The target, a DUF3489 domain-containing protein from Alphaproteobacteria: MTKAKQQTATPVSEKGPSKLDRLIALLRQPDGATMPVMMEATQWQAHSVRGALAGSLRKKGHAVQSAAKDGVRTWRIVEAAQ

The starting binder, an antibody Fv with each chain numbered sequentially: VH: EVQLQESGAELMKPGASVKISCKATGYTITKHAMEWIKQRPGHSLEWIGEIGLEFGLIYYNEKVKGKVTFTADASSNTAYMQLSSLTSEDSAVYYCARNDDGPDYWGQGTTLTVSS VL: DIELTQSPATLSVTPGDSVSLSCRASQSVETLLHWYQQKSHESPRLLIKYAKQLVSGIPSRFSGSGSGTDFTLSINSVETEDFGVYFCQQDLDLPLTFGGGTKLDIK

This is the structural model for those sequences.
Amino acid sequence: MTKAKQQTATPVSEKGPSKLDRLIALLRQPDGATMPVMMEATQWQAHSVRGALAGSLRKKGHAVQSAAKDGVRTWRIVEAAQ
Amino acid sequence: EVQLQESGAELMKPGASVKISCKATGYTITKHAMEWIKQRPGHSLEWIGEIGLEFGLIYYNEKVKGKVTFTADASSNTAYMQLSSLTSEDSAVYYCARNDDGPDYWGQGTTLTVSS
Amino acid sequence: DIELTQSPATLSVTPGDSVSLSCRASQSVETLLHWYQQKSHESPRLLIKYAKQLVSGIPSRFSGSGSGTDFTLSINSVETEDFGVYFCQQDLDLPLTFGGGTKLDIK
């Protein structure tokens, strides 16, 4: 019979850090992250990263801000009241 | 093969509304962002906005806020852009384009002429 | 908004010449810059994505270089089919923006 093992669809990989979890980790670093760094870490293209920053992270309770420093834009999570 | 087919040319009067369609074949519109771009004769390309159905987000250029509405119908794999309160400044060619590592596939363009 | 300034506005050449078209961004767009060709009465065609990546089906005489704020589109040995207008476009941040274009004309 053919590939019945495809039904097990890598349960271990489903337990690893999600792409959103990887994005959150980058955004919590002191200097935040640039768009290319976020794209590399998630393997998402730019519009998908923008969608996560504006939508998915907000739904999880995170506030994301961006700023340009020396002409380079970075994004980071702004901690809510600790 | 990815194709974007836009609706046909429109001749409209000032104050009217128009709805331009963009039917996609060869991919599912809910999987990629779609850009809408305006080009007036002899001018560069102007970004109108983006609809990203994967995350349920719509972005409008601030210059067109209140004039433009994006919608989409997943069952027909078609995106729409409605322009309201038309003026002669709205006369242009309007493009839809799929964003997959940049706007890669473009519709053929919809010419809108607004004249009294 | 990130402004893209293209130069020259018009470039007149003879087929067989090699040319370079410039695009300068008002702030860094990293590598998220794309190049398009638009021929008369046609929609734009994507040539180069991410500053340097040639799109499948585009002739190898086209190439892109640069990062940050300064970008170049090069055409090695222009052919008659290459005449038209060339646009750069940044995909780093909204609103997405296009340069004013460089018209490539036959001399």

The site is mostly helical. The heavy chain meets target Q45, H47 and the helix running on through G51 and A54. The light chain covers target M35, P36 and M39 and reaches G71, V72, R73 and W75 on a neighbouring loop and strand. Between the chains, target R50 forms salt bridges with heavy E50 and light D91.

All structures and binding effects here are computed, and none is measured in a laboratory. Each design modifies the template, meaning the best binder so far, and is compared with it.

Design 1 is light S28Q, which is predicted to destabilize the complex. In CDR-L1, serine and glutamine both hydrogen-bond to target G71 backbone to backbone and rest against V72. Glutamine adds some packing on G71, so the contacts do not explain the loss.

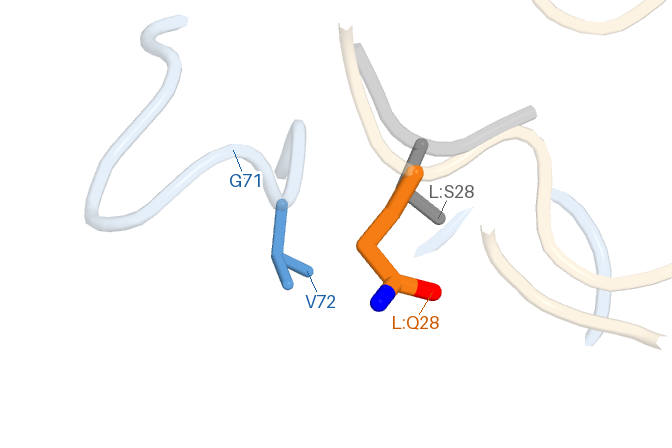
Light S28Q beside target G71 and V72, with the old side chain gray, the new one orange and target residues blue. The close-ups each come from a single predicted structure, whose polar contacts are dashed; the discussion ignores those that don't recur across predictions.

Design 2 makes heavy F55Y and light L32P, and the modelled grip becomes far looser than the template's. In CDR-H2, tyrosine keeps target S48 and G51 but loses A52. Proline keeps target M39 but loses P36, and the backbone hydrogen bonds from light S28 and D91 disappear. Proline may distort CDR-L1, though the two changes cannot be separated.

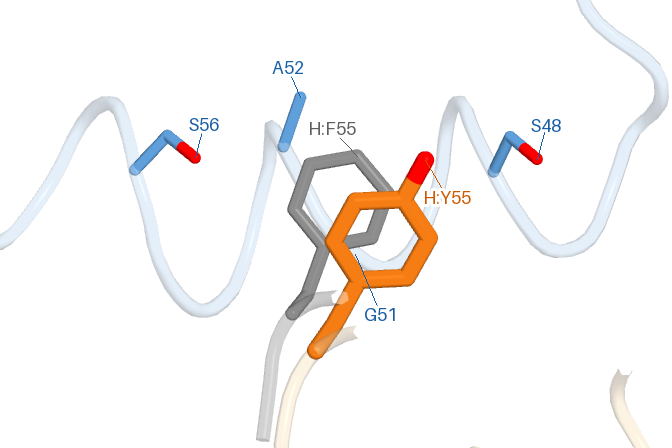
Heavy F55Y with target S48, G51, A52 and S56.

For design 3, with heavy E54H, heavy D101N and light E30Q, we'd expect much weaker binding. Locally it looks promising: light Q30 adds packing on target T34 and hydrogen bonds to the M35 and R73 backbones, while heavy N101 adds packing on Q45. However, heavy position 54 loses its faint touch on target S48, and neighbouring F55 and L57 slip off A52 and A54. The cost may lie in CDR-H2, but no change is isolated.

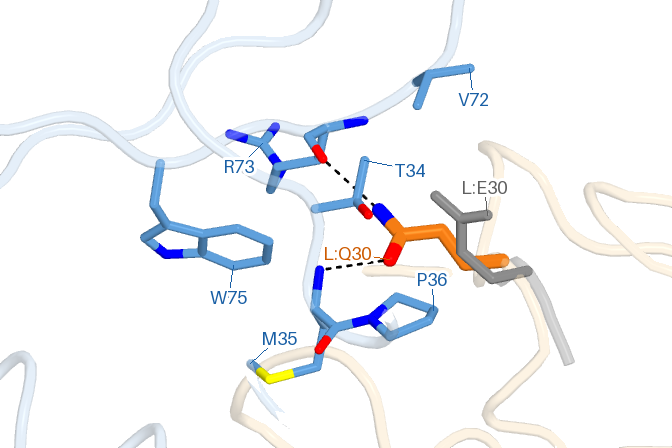
Light E30Q among target T34, M35, P36, V72, R73 and W75.

If light S28Q and E30W are made together, as in design 4, predicted binding is better. Glutamate packs only on target P36, whereas the broad indole spans T34, P36 and V72. Light Q28 keeps the backbone bond to G71, and light L32 gains M35 as light Y50 leaves M39. Since S28Q alone is unfavorable, the gain probably comes from tryptophan covering this largely nonpolar patch. This design becomes the template.

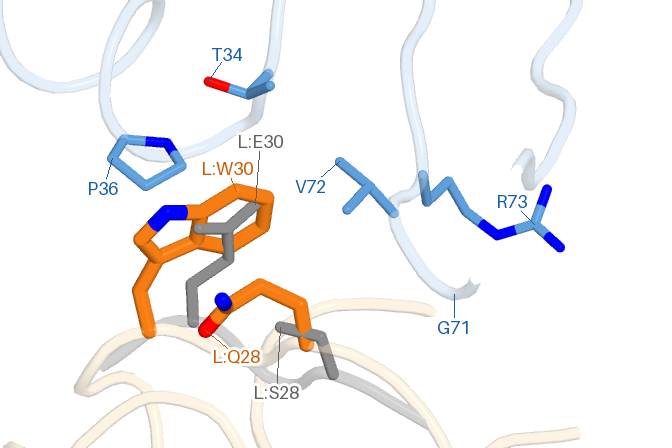
Light E30W and S28Q with target T34, P36, G71, V72 and R73.

Design 5 is heavy G52N, whose computed binding resembles the template's. Glycine makes no steady contact, and asparagine reaches the backbone of target H47 with a hydrogen bond. Meanwhile heavy Y59 loses its bond to the R50 backbone and its packing on A54. The trade appears even, and the template stays.

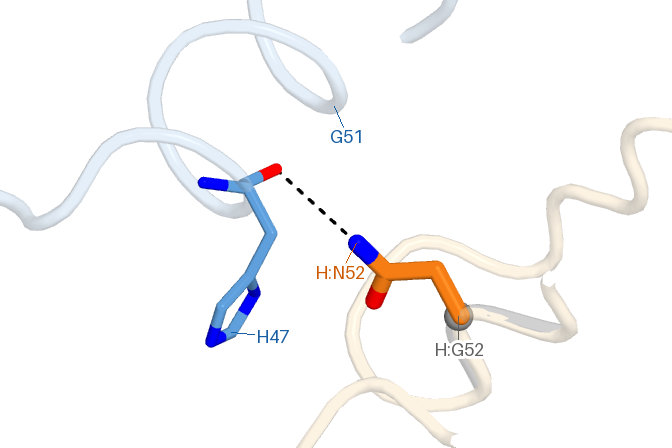
Heavy G52N near target H47 and G51.

Design 6, light W30Y, is predicted to make the complex less stable. Tyrosine still covers target T34 and P36 but no longer reaches V72, and light Q28 loses V72 too. A single ring seems too small to span the patch.

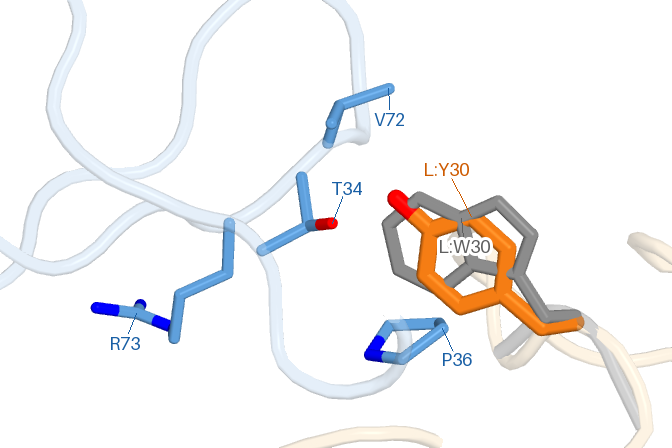
Light W30Y against target T34, P36, V72 and R73.

Once light L96H is made in design 7, the binder is expected to hold the target far more loosely. This CDR-L3 leucine only grazes target R50. With histidine the complex has no reliable modelled arrangement, so there are no new contacts to read. A rigid, polar ring may fit poorly beside the arginine.

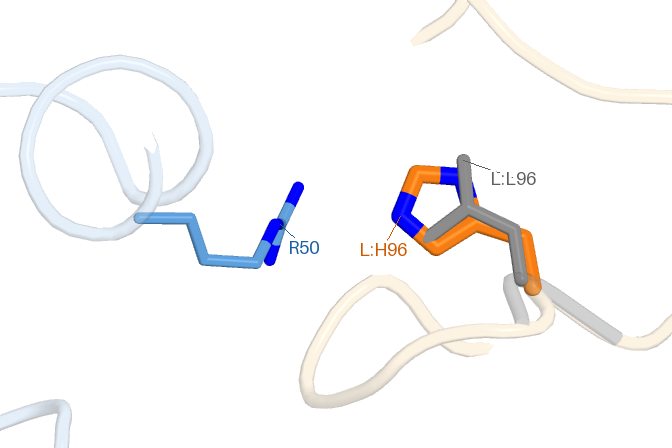
Light L96H next to target R50.

For design 8, heavy A33S with light L32V, we'd expect binding to be much weaker. Serine in CDR-H1 keeps alanine's packing on target H47 and adds a hydrogen bond. Valine, shorter than leucine, loses target M35 and only brushes M39 and A46, and heavy Y59 also loses its contacts. Poorer reach toward the methionines is a plausible cause, though the pair is not separated.

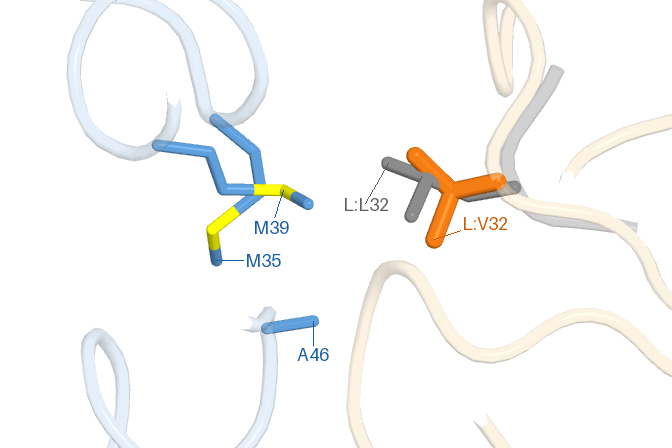
Light L32V with target M35, M39 and A46.

With heavy N99S and light W30D in design 9, binding is predicted to be far poorer. Serine in CDR-H3 keeps the backbone bond to target H47 but stops packing on it. Aspartate touches only P36, giving up T34 and V72 and putting a charge where the indole lay. Both changes shrink the packed surface, and small gains by other light residues apparently do not compensate.

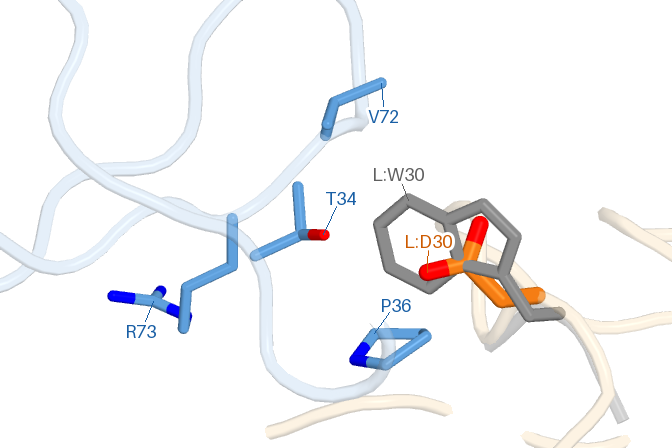
Light W30D facing target T34, P36, V72 and R73.

Design 10 is light L96F, and its computed binding trails the template's. Phenylalanine packs on target R50, which leucine hardly reaches, but the salt bridge from heavy E50 to R50 is lost, along with the backbone bond from heavy N99 to H47. Taken with histidine, this suggests that a ring here crowds the arginine's surroundings.

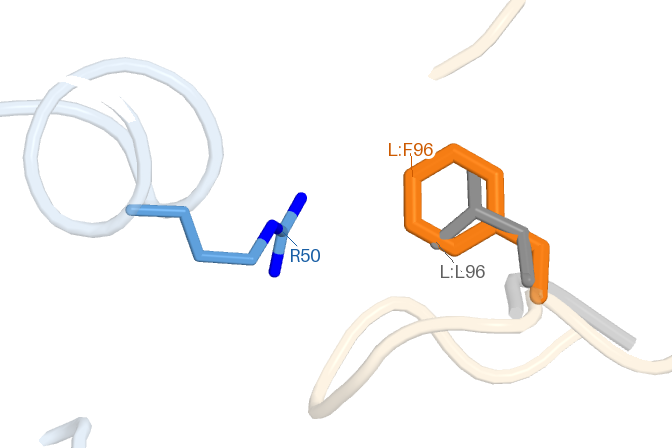
Light L96F beside target R50.

Design 11 combines heavy A33R, heavy E50D and light W30L, and is predicted to destabilize the complex severely. No dependable binding geometry emerges. The changes put a long cation where alanine meets target H47, shorten an acid that pairs with R50, and shrink the cover over T34, P36 and V72. Any of them could contribute.

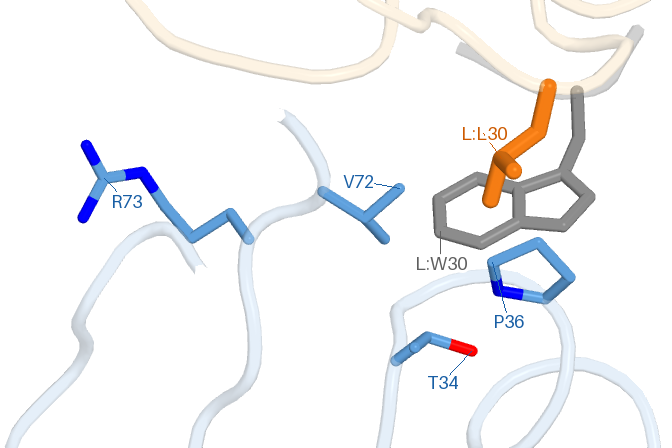
Light W30L with target T34, P36, V72 and R73.

Once heavy A33T, L57D and N99D are made in design 12, the modelled grip loosens. T33 adds a hydrogen bond to target H47, and D99 keeps asparagine's contacts there. In CDR-H2, leucine lies across target G51, A54 and G55, while aspartate keeps only G51. Heavy F55 also loses A52, and Y59 its bond to the R50 backbone. A short, charged side chain may suit this helix face poorly, although it is not tested alone.

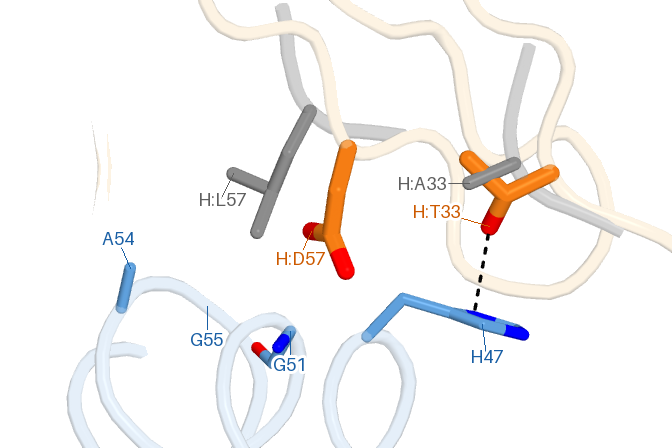
Heavy L57D and A33T with target H47, G51, A54 and G55.

For design 13, carrying heavy F55L, heavy N99Q and light L92Y, we'd expect binding on par with the template's. In CDR-L3, leucine packs only on target M35. Tyrosine extends to P36, R73 and W75 and hydrogen-bonds to the M35 and R73 backbones. On the heavy side, L55 keeps only G51, Q99 loses the backbone bond to H47, and the E50 salt bridge to R50 breaks. Gains and losses may cancel, and the template stays.

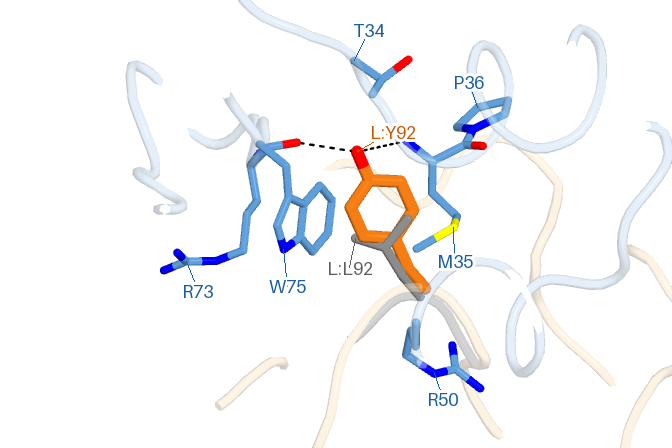
Light L92Y among target T34, M35, P36, R50, R73 and W75.

If heavy D100S, light W30Y and light D93T are made, as in design 14, binding is likely to be poorer. Serine preserves the hydrogen bond to target Q45, and tyrosine again misses V72. Threonine still packs on R73 and W75 but cannot form aspartate's salt bridge with R73. W30Y is already unfavorable alone, so the cost of losing that bridge is uncertain.

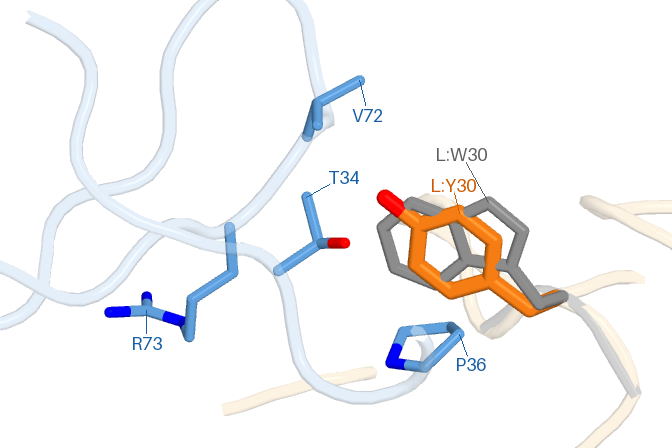
Light W30Y beside target T34, P36, V72 and R73.

Design 15 makes heavy Y59L, heavy D101N and light D91E, and its predicted binding surpasses the template's. The longer light E91 keeps the salt bridge to target R50 and packs on A46, though its backbone bond to R50 goes. Heavy E35 now also pairs with R50. Heavy N101 adds packing on Q45 to its backbone bond, while L59 gives up tyrosine's bond to the R50 backbone and only skims A54. Fuller charge pairing around the arginine may explain the gain, but no single change can take the credit. All three enter the template.

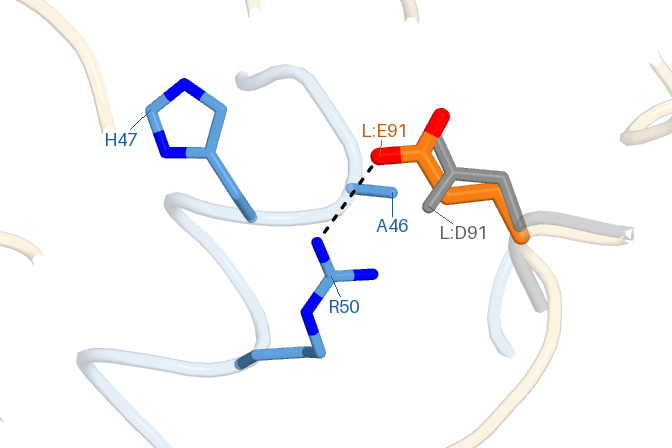
Light D91E with target A46, H47 and R50.

Design 16, heavy L57Q, is predicted to stabilize the complex. Glutamine keeps target G51 and trades leucine's packing on A54 and G55 for a hydrogen bond to the H47 backbone. Heavy L59 and light E91 now pack on R50, although heavy D100 loses its bond to Q45. Unlike the aspartate of design 12, glutamine is long and neutral and can donate a hydrogen bond, which probably suits the exposed backbone. This design becomes the template.

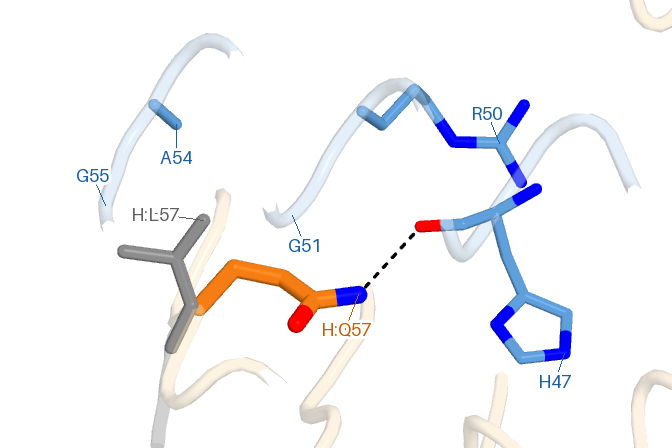
Heavy L57Q with target H47, R50, G51, A54 and G55.

Once heavy G102R is made in design 17, the computed grip is far looser. The CDR-H3 glycine lies just within reach of target Q45, and arginine finds no steady partner. A few contacts appear elsewhere, but heavy E35 and E50 both lose their salt bridges to R50, and heavy A33 leaves H47. The added bulk and positive charge seem to disturb the acidic pocket around R50.

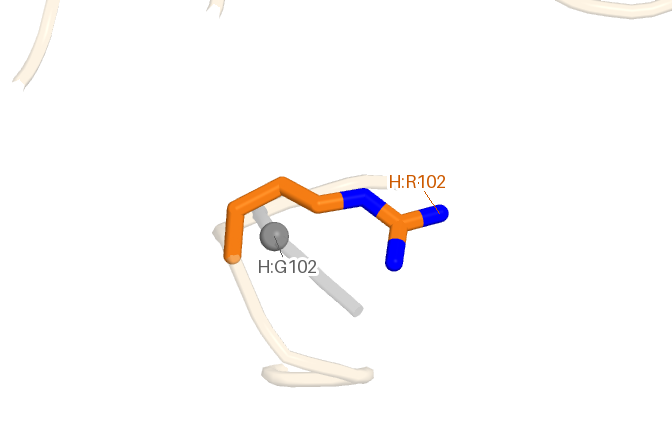
Heavy G102R, with the old binder laid onto the new pose and no target residue close enough to draw.

For design 18, heavy F55T with light L92Y, we'd expect binding comparable to the template's. Phenylalanine covers target W44, S48, G51 and A52, but threonine keeps only G51, and heavy Q57 loses its bond to the H47 backbone. Tyrosine again spreads from M35 onto P36, R73 and W75, bonding to the R73 backbone. As in design 13, a light-chain gain may offset a heavy-chain loss, and the template stays.

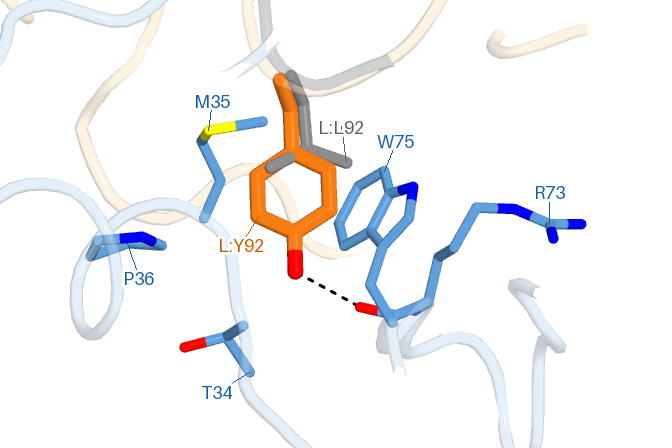
Light L92Y with target T34, M35, P36, R73 and W75.

The best binder is design 16, which carries light S28Q, E30W and D91E with heavy L57Q, Y59L and D101N. Its interface is modelled with confidence, and it is predicted to bind far better than the start.

Its sequence: VH: EVQLQESGAELMKPGASVKISCKATGYTITKHAMEWIKQRPGHSLEWIGEIGLEFGQILYNEKVKGKVTFTADASSNTAYMQLSSLTSEDSAVYYCARNDNGPDYWGQGTTLTVSS VL: DIELTQSPATLSVTPGDSVSLSCRASQQVWTLLHWYQQKSHESPRLLIKYAKQLVSGIPSRFSGSGSGTDFTLSINSVETEDFGVYFCQQELDLPLTFGGGTKLDIK

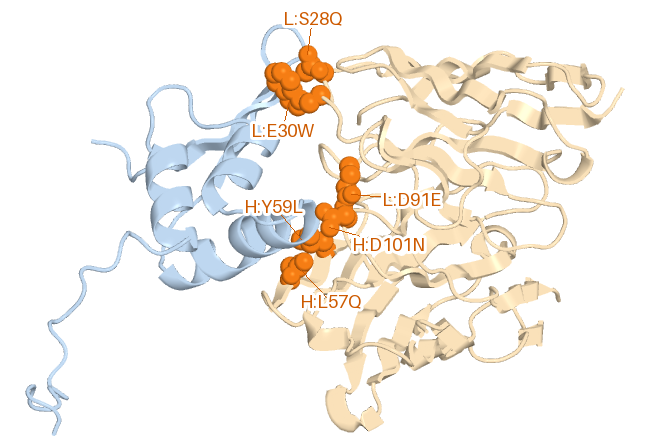
The whole final complex, with the target pale blue, the binder pale orange and side chains that differ from the start as orange spheres.

For this target, the predictions favor an acidic pocket around R50, built from heavy E35, heavy E50 and light E91 and flanked by heavy L59 and light L94. They favor tryptophan at light 30 across target T34, P36 and V72, and a long, neutral hydrogen-bond donor at heavy 57 for the H47 backbone. The best design also keeps a small heavy A33 and N99 against target H47, heavy N101 on Q45, aromatic heavy F55 over the helix, light L32 on the methionines and light D93 paired with R73, though these are not tested singly. Tyrosine at light 92 makes wider contact, but appears only in designs that come out even.

The predictions argue against rings at light 96, arginine at heavy 102 and smaller side chains at light 30, and less directly against proline or valine at light 32. An added contact often fails to help when established ones are lost, so each change is best judged across the whole interface, especially around target R50.